The target was a bacterial anti-sigma factor antagonist.

Target sequence: MEIQEKKINDIVVLRLSGRIDAFTSEKLEEEINSIMNTGQTKFIVNFEDVNYISSSGLRVFLGAYKTLLQNKGVLRFSAMPDPVLKIFALAGFDKIFGIYPTDQKAIEDFEEPAPHRRTG

Starting nanobody, numbered sequentially along the chain: QVQLQESGGGLVQAGGSLRLSCAASGQTSSIDAMGWFRQAPGKEREFVALIFSDDGTTYYADSVQGRFTISRDNAETTVYLQMNSLKPEDTAVYYCAAIVLDASDDDGASAYWGQGTQVTVSS

Here is the predicted structure of the unmutated complex.
């Protein structure tokens, strides 16, 4: 399992690849916590190359989501393959989290300027 | 195995308040979060509010932020949804949910659902 980090303005984009299981979830949690500890509060996790996620992996993201809520941050997911989306749906995560077709869509949906309402 | 029972739904005028309750029984120590979802006629079930079991952190859908409050009792077996400043668009069947993420590898990601309680907000 591989993690690639990229920043777009104040947004951290994490591109994950491979399997997220009990063995890889511990390292994933450590990497995410490390980045959050630098004060970053806006995250997109790109799932395009993720082919599997376990309950341990879901718990890592639930924990990260809670931490970001406490710090007035945001966690979004992008490019989620249908098999992974089905796993999210078993835990109700598809109804709880913002899941977007692309990184760009997830970026566009961050808070808009106050004078205009989002029309999309 | 988790069993959920909602109560507190009813008919209320716009601007009014209701308090929903959800009692959990069974293997309640395995619950990672509890929350509320709702489904209006002809629409998909949507998220309303969540409370995390470990420290009581809360999360709300944008449409209810500032109007609804999720809370729990000290035993953490009953979750409440206080709904204030109700609007006709809040009319829905409200479902309690419990999210269980089994610590075992690859198994046990489940949401358990109650039977639902009707909330109707009239103009």
């Amino acid at each position: 399992m591989e993690i690639q980090e990229k920043k777009i303005n104040d947004i951290v984009v994490l591109r994950l690849s491979g399997r997220i299981d009990a063995f890889t979830s511990e390292k994933l949690e450590e990497e995410i916590n490390s980045i959050m500890n630098t004060g970053q509060t806006k995250f997109i996790v790109n799932f395009e190359d993720v082919n599997y996620i376990s309950s341990s992996g879901l718990r890592v993201f639930l924990g990260a989501y809670k931490t970001l809520l406490q710090n007035k941050g945001v966690l979004r997911f992008s490019a989620m393959p249908d098999p992974v989306l089905k796993i999210f749906a078993l835990a109700g995560f598809d109804k709880i989290f913002g899941i977007y077709p692309t990184d760009q869509k997830a970026i566009e949906d961050f808070e808009e300027p106050a004078p205009h309402r989002r029309t999309g | 195995q988790v069993q959920l029972q909602e109560s507190g739904g009813g008919l209320v005028q716009a601007g009014g308040s209701l308090r929903l309750s959800c009692a959990a029984s069974g293997q309640t120590s395995s619950i990672d979060a509890m929350g509320w979802f709702r489904q209006a006629p002809g629409k998909e079930r949507e998220f309303v509010a969540l409370i995390f079991s470990d420290d009581g952190t809360t999360y709300y859908a944008d449409s209810v932020q500032g109007r609804f409050t999720i809370s729990r009792d000290n035993a953490e077996t009953t979750v409440y949804l206080q709904m204030n400043s109700l609007k006709p668009e809040d009319t829905a069947v409200y479902y309690c949910a419990a999210i269980v993420l089994d610590a075992s590898d690859d198994d046990g990601a489940s949401a358990y659902w109650g039977q639902g309680t009707q909330v109707t907000v009239s103009s």

All structures and outcomes were computed rather than measured, with each effect judged by comparing predicted interfaces.

## Trial 1: D55G

The binder swap D55G, in CDR2, underperformed the starting design in silico. The aspartate had packed against target K66, formed a salt bridge with it and hydrogen-bonded to target Q70, whereas glycine made no stable contact. Binder F52 gained packing on target L69, binder D54 a backbone hydrogen bond to target K66, and binder D107 a hydrogen bond to target Y52. These apparently did not make up for the missing carboxylate, and the starting design remained the incumbent.

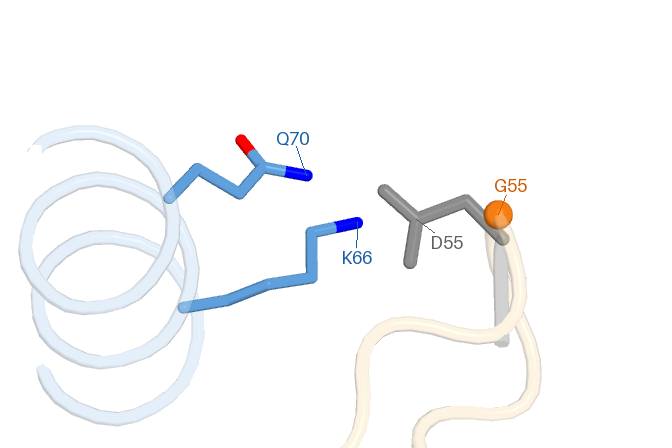
D55G beside target K66 and Q70, with the old side chain in gray, the new one in orange and target residues in blue. Dashes in these pictures mark polar contacts in a single prediction; a bond that most other predictions lack is treated as absent in the text.

## Trial 2: F52L

With F52L in CDR2, the binder underperformed the incumbent by a wide margin in silico. The phenylalanine had rested on target L62 and K66, a helical surface where a leucine and the aliphatic stem of a lysine can support a flat ring. The variant could not be placed reliably on the target, so its contacts were unknown. Hydrophobicity alone seemed insufficient here, and the swap was discarded.

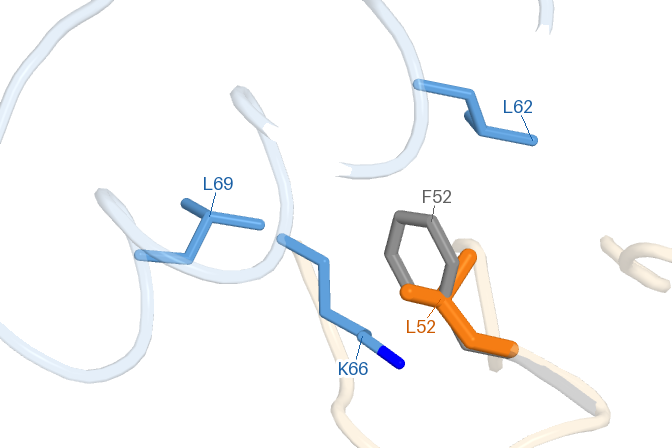
F52L overlaid on the earlier design's pose, with target L62, K66 and L69.

## Trial 3: D32L

The CDR1 swap D32L also underperformed heavily in silico. Binder D32 had formed a salt bridge with target R59, while leucine packed against both R59 and L62 of the target. The added nonpolar contact was probably a poor trade for an acidic partner to the arginine's positive charge. The aspartate was retained.

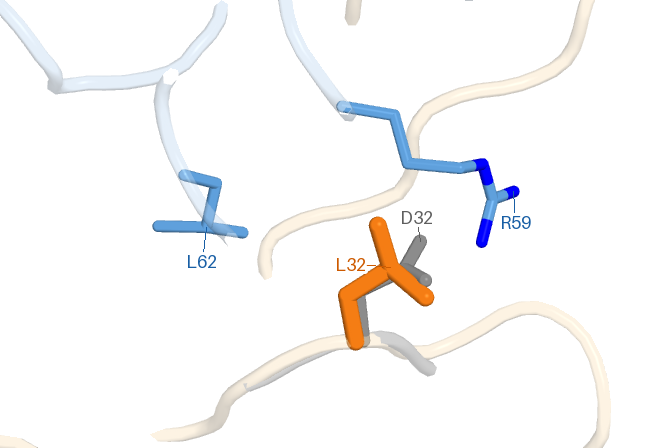
D32L with target R59 and L62.

## Trial 4: F52Y

F52Y, in CDR2, sharply underperformed the incumbent in silico and was dropped. Tyrosine preserved the ring that had packed on target L62 and K66 and added only a hydroxyl, yet the predicted binding mode became uncertain. The hydroxyl may have lacked room or a polar partner against the target helix, although no dependable contacts were available to confirm this.

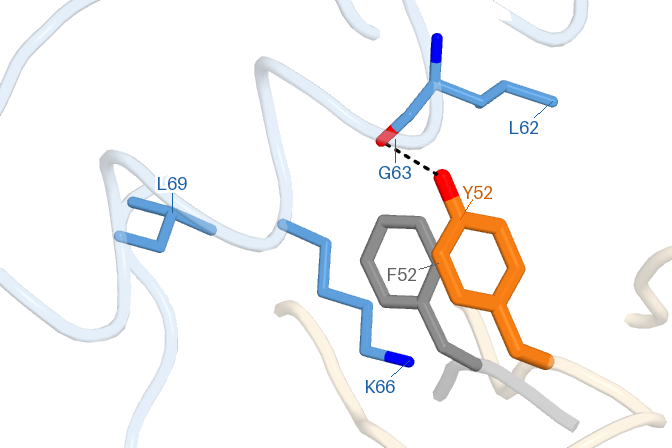
F52Y with target L62, G63, K66 and L69.

## Trial 5: A111I

The CDR3 swap A111I outperformed the incumbent in silico. Like alanine, isoleucine formed a backbone-to-backbone hydrogen bond with target L90 and packed on target A91. Elsewhere, binder F52 gained packing on target L69, and the salt bridge between binder framework residue E44 and target K95 was lost. With its partners unchanged, the larger side chain plausibly helped by covering the same nonpolar patch more fully. The A111I design became the incumbent.

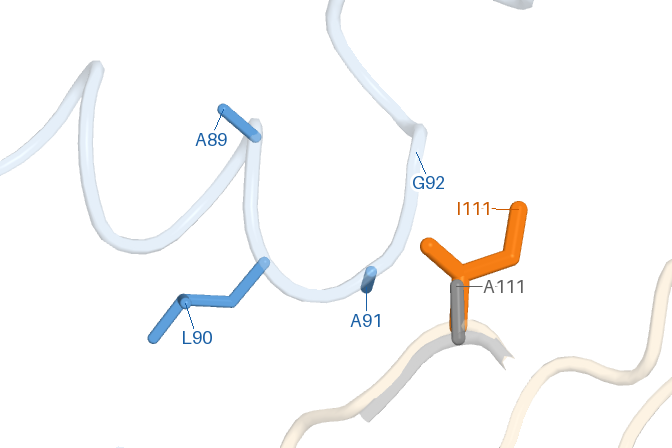
A111I with target A89, L90, A91 and G92.

## Trial 6: L101Y

Introducing L101Y into CDR3 made the binder underperform severely in silico. The leucine had packed against target L58, R59 and L62 and made a backbone hydrogen bond to R59, anchoring the loop on that helix. With tyrosine, the prediction settled on no trustworthy arrangement. A longer, rigid side chain with a polar tip probably did not fit the space that leucine filled, and L101 was kept.

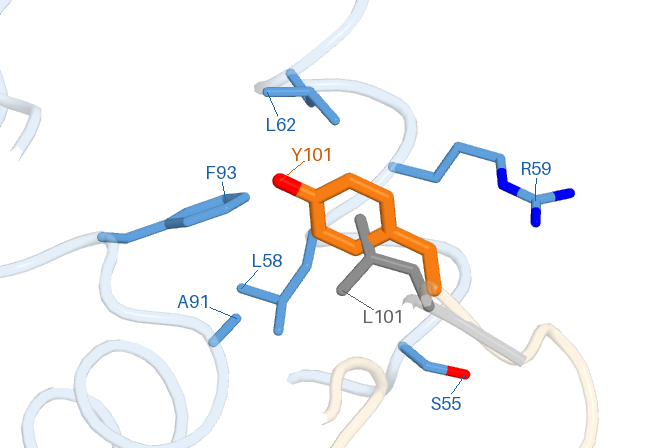
L101Y overlaid on the earlier design's pose, with target S55, L58, R59, L62, A91 and F93.

## Trial 7: D105E

D105E, in CDR3, performed about as well as the incumbent in silico. Both aspartate and glutamate formed a backbone hydrogen bond to target S55. The swap kept the negative charge and added only a methylene, which would be expected to matter little to a main-chain contact. It was not carried forward.

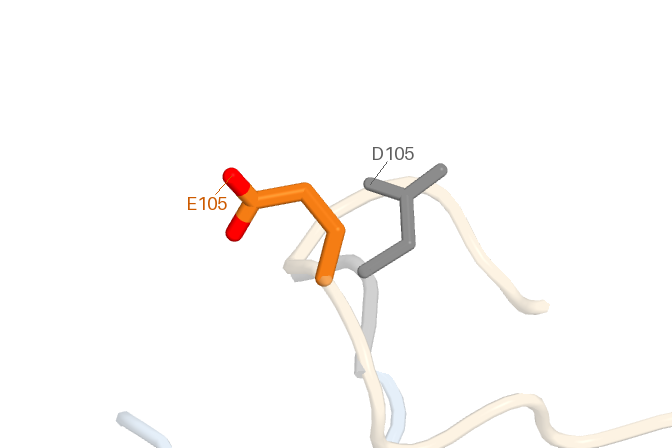
D105E, with no target residue close enough to be drawn.

## Trial 8: A109L

The binder carrying A109L in CDR3 substantially underperformed the incumbent in silico. The alanine had only grazed target S55, L58, L90 and A91, and the leucine variant had no well-defined position on the target. Light contact with neighbours on several sides may have reflected a tight space that admitted a methyl group but not a branched chain. Alanine stayed.

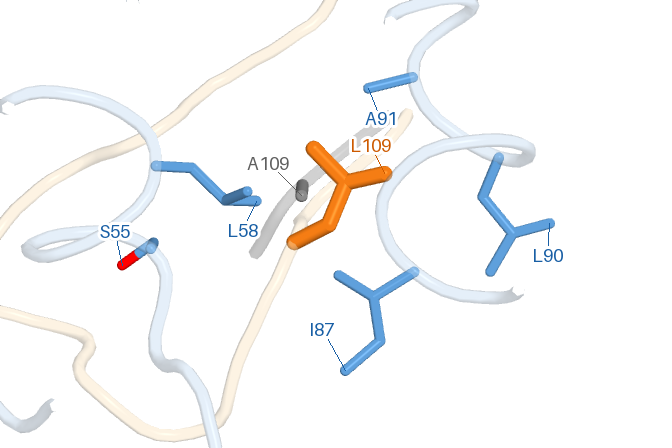
A109L with target S55, L58, I87, L90 and A91.

## Trial 9: I99M

In silico, the CDR3 swap I99M underperformed by a large margin. Isoleucine had packed on target F93. Methionine kept that contact and reached target I96, while binder L101 also gained packing on F93. The contacts therefore did not explain the decline, though a compact, β-branched side chain may suit this site better than a long, flexible one. The incumbent was unchanged.

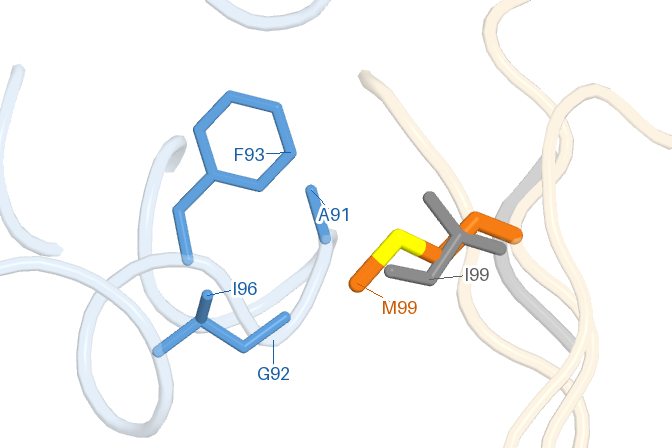
I99M with target A91, G92, F93 and I96.

## Trial 10: I99Y

I99Y, at the same CDR3 position, likewise underperformed greatly in silico. Where isoleucine had packed on target F93, tyrosine packed on both F93 and A91 and hydrogen-bonded to the A91 backbone, but the binder shifted on the target. Binder E44 regained its salt bridge with target K95, and binder F47 gained packing on that lysine. Meanwhile, binder F52 lost target L69, and binder I111 lost its backbone hydrogen bond with target L90.

The bulky ring probably displaced the binder from a better fit. Together with the methionine result, this suggested that longer side chains were unwelcome here, and I99 was retained.

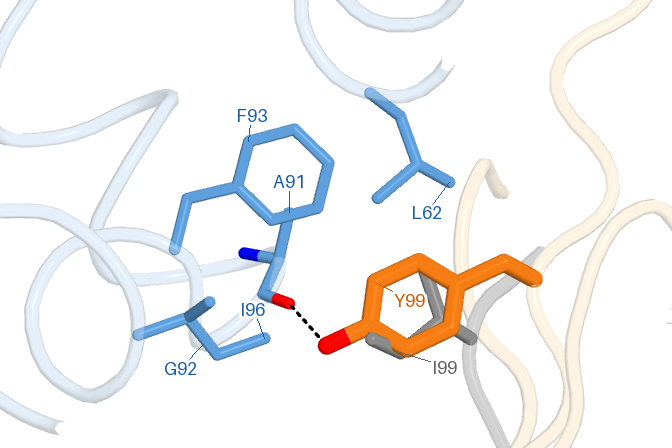
I99Y with target L62, A91, G92, F93 and I96.

## Trial 11: I111N

The CDR3 swap I111N strongly underperformed the incumbent in silico. Asparagine still packed on target A91, but the backbone hydrogen bond with target L90 disappeared, as did the packing of binder F52 on target L69. Alanine and isoleucine had both supported that hydrogen bond, suggesting that a nonpolar side chain helped seat the main chain where a polar amide did not. Isoleucine remained in place.

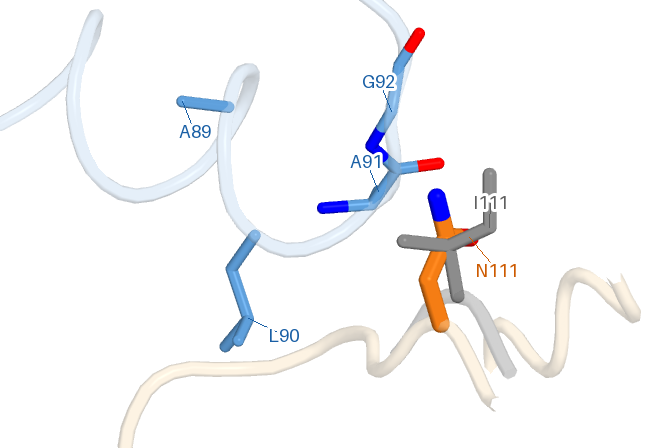
I111N with target A89, L90, A91 and G92.

## Trial 12: G108H

G108H in CDR3 left the binder roughly level with the incumbent in silico. Glycine and histidine each made only marginal contact with target S55. The position seemed to have room for a ring without offering it a useful partner, and the swap was not adopted.

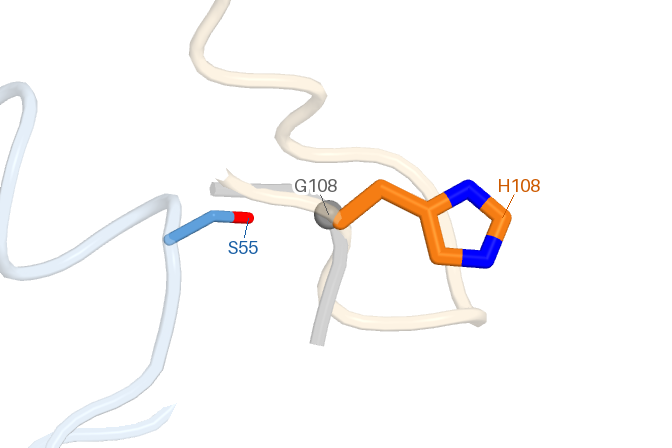
G108H with target S55.

## Trial 13: S110Y

With S110Y in CDR3, the binder outperformed the incumbent in silico. Serine had only brushed target L90 and A91, and tyrosine did the same, so the contacts did not account for the gain. The ring might have shielded the edge of this nonpolar patch or steadied the loop beside binder I111. The S110Y/A111I design became the incumbent.

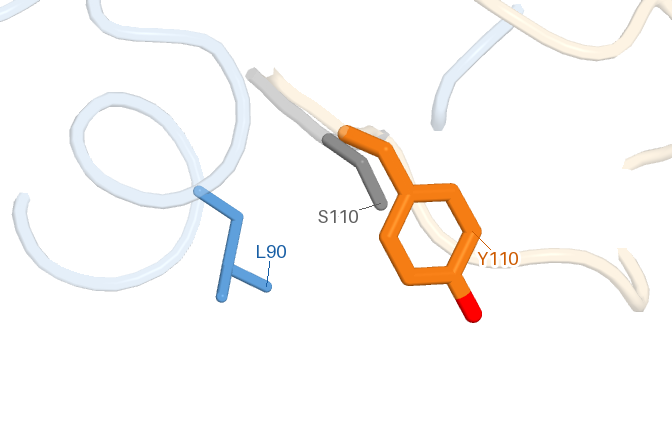
S110Y with target L90.

## Trial 14: D54N

The CDR2 swap D54N underperformed the new incumbent considerably in silico. The aspartate's salt bridge with target K66 gave way to a neutral hydrogen bond, and binder L50 and Y59 both lost their packing on target I96. Because asparagine is close to aspartate in size and shape, the result pointed to the negative charge as important, possibly also for holding CDR2 in position. The swap was rejected.

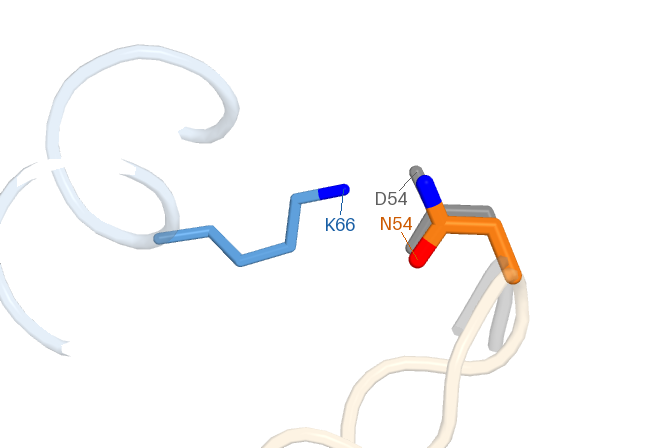
D54N with target K66.

## Trial 15: F52L

F52L, now made in the S110Y/A111I background, again underperformed by a wide margin in silico. Phenylalanine had packed on target L62, K66 and L69, whereas leucine reached only L62 and K66. Nearby in CDR2, binder D55 lost its packing on K66, and binder D55 and T57 both lost their hydrogen bonds to target Q70. The ring thus appeared both to cover the helix and to position the neighbouring polar residues. The incumbent stood.

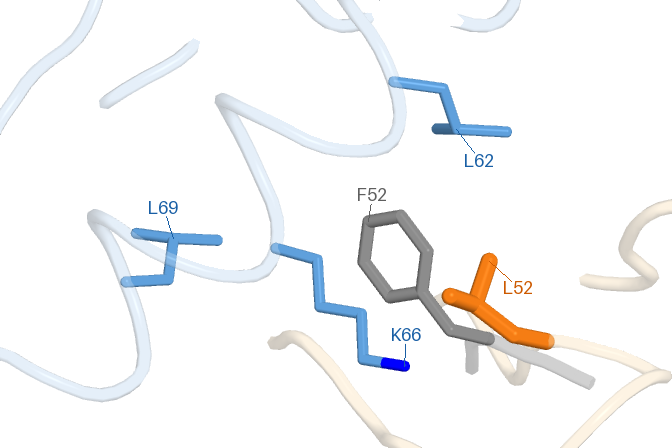
F52L with target L62, K66 and L69.

## Trial 16: F52W

The binder with F52W in CDR2 drastically underperformed in silico, and the swap was set aside. Phenylalanine had lain against target L62, K66 and L69, but the tryptophan variant yielded no credible placement. The indole may have been too large. Since leucine and tyrosine had also fared poorly, the site appeared to select for the particular size and shape of a plain phenyl ring.

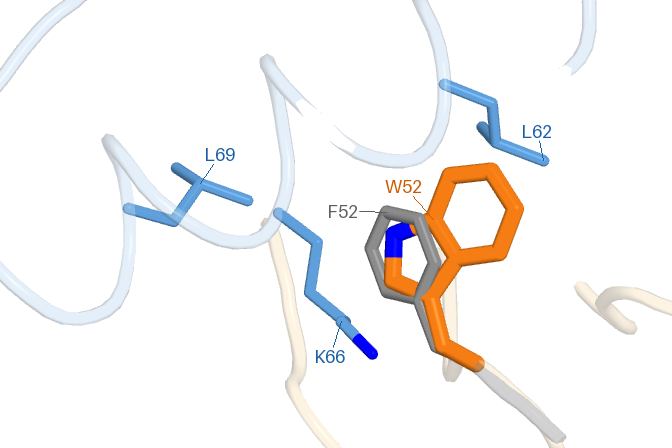
F52W overlaid on the earlier design's pose, with target L62, K66 and L69.

## The resulting design and the target's preferences

The best design overall carried S110Y/A111I. It outperformed the starting nanobody by a large margin in silico, and its interface was predicted with confidence.

Final sequence: QVQLQESGGGLVQAGGSLRLSCAASGQTSSIDAMGWFRQAPGKEREFVALIFSDDGTTYYADSVQGRFTISRDNAETTVYLQMNSLKPEDTAVYYCAAIVLDASDDDGAYIYWGQGTQVTVSS

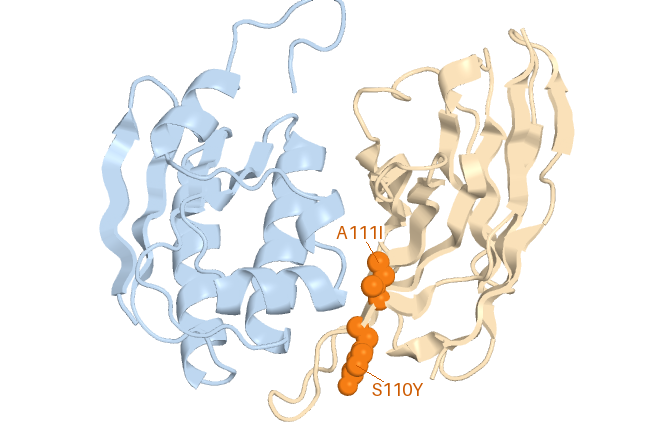
The whole final complex, with the target in pale blue, the binder in pale orange and the side chains that differ from the start as orange spheres.

The predictions favored acidic partners for the target's basic helical residues: binder D32 against target R59, and binder D54 and D55 against target K66, with binder D55 and T57 also hydrogen-bonding to target Q70. Alongside these, they favored closely fitting hydrophobic side chains, namely binder F52 on target L62, K66 and L69, binder L101 on target L58, R59 and L62, and binder I99 on target F93. Near target L90 and A91, they preferred isoleucine at binder position 111, tyrosine at 110 for reasons that remained unclear, and a small residue at 109.

Other modelled contacts were not tested by swaps. Binder F37, F47, L50 and Y59 packed around target I96, with Y59 also engaging target Y65 and L69, while binder D102 and A103 made backbone hydrogen bonds to target S55 and S56, respectively.

Binder positions 105 and 108 tolerated the swaps tried without benefit. The predictions argued against removing the charge at 32, 54 or 55, replacing the phenylalanine at 52, introducing longer or bulkier side chains at 99, 101 or 109, and placing a polar amide at 111.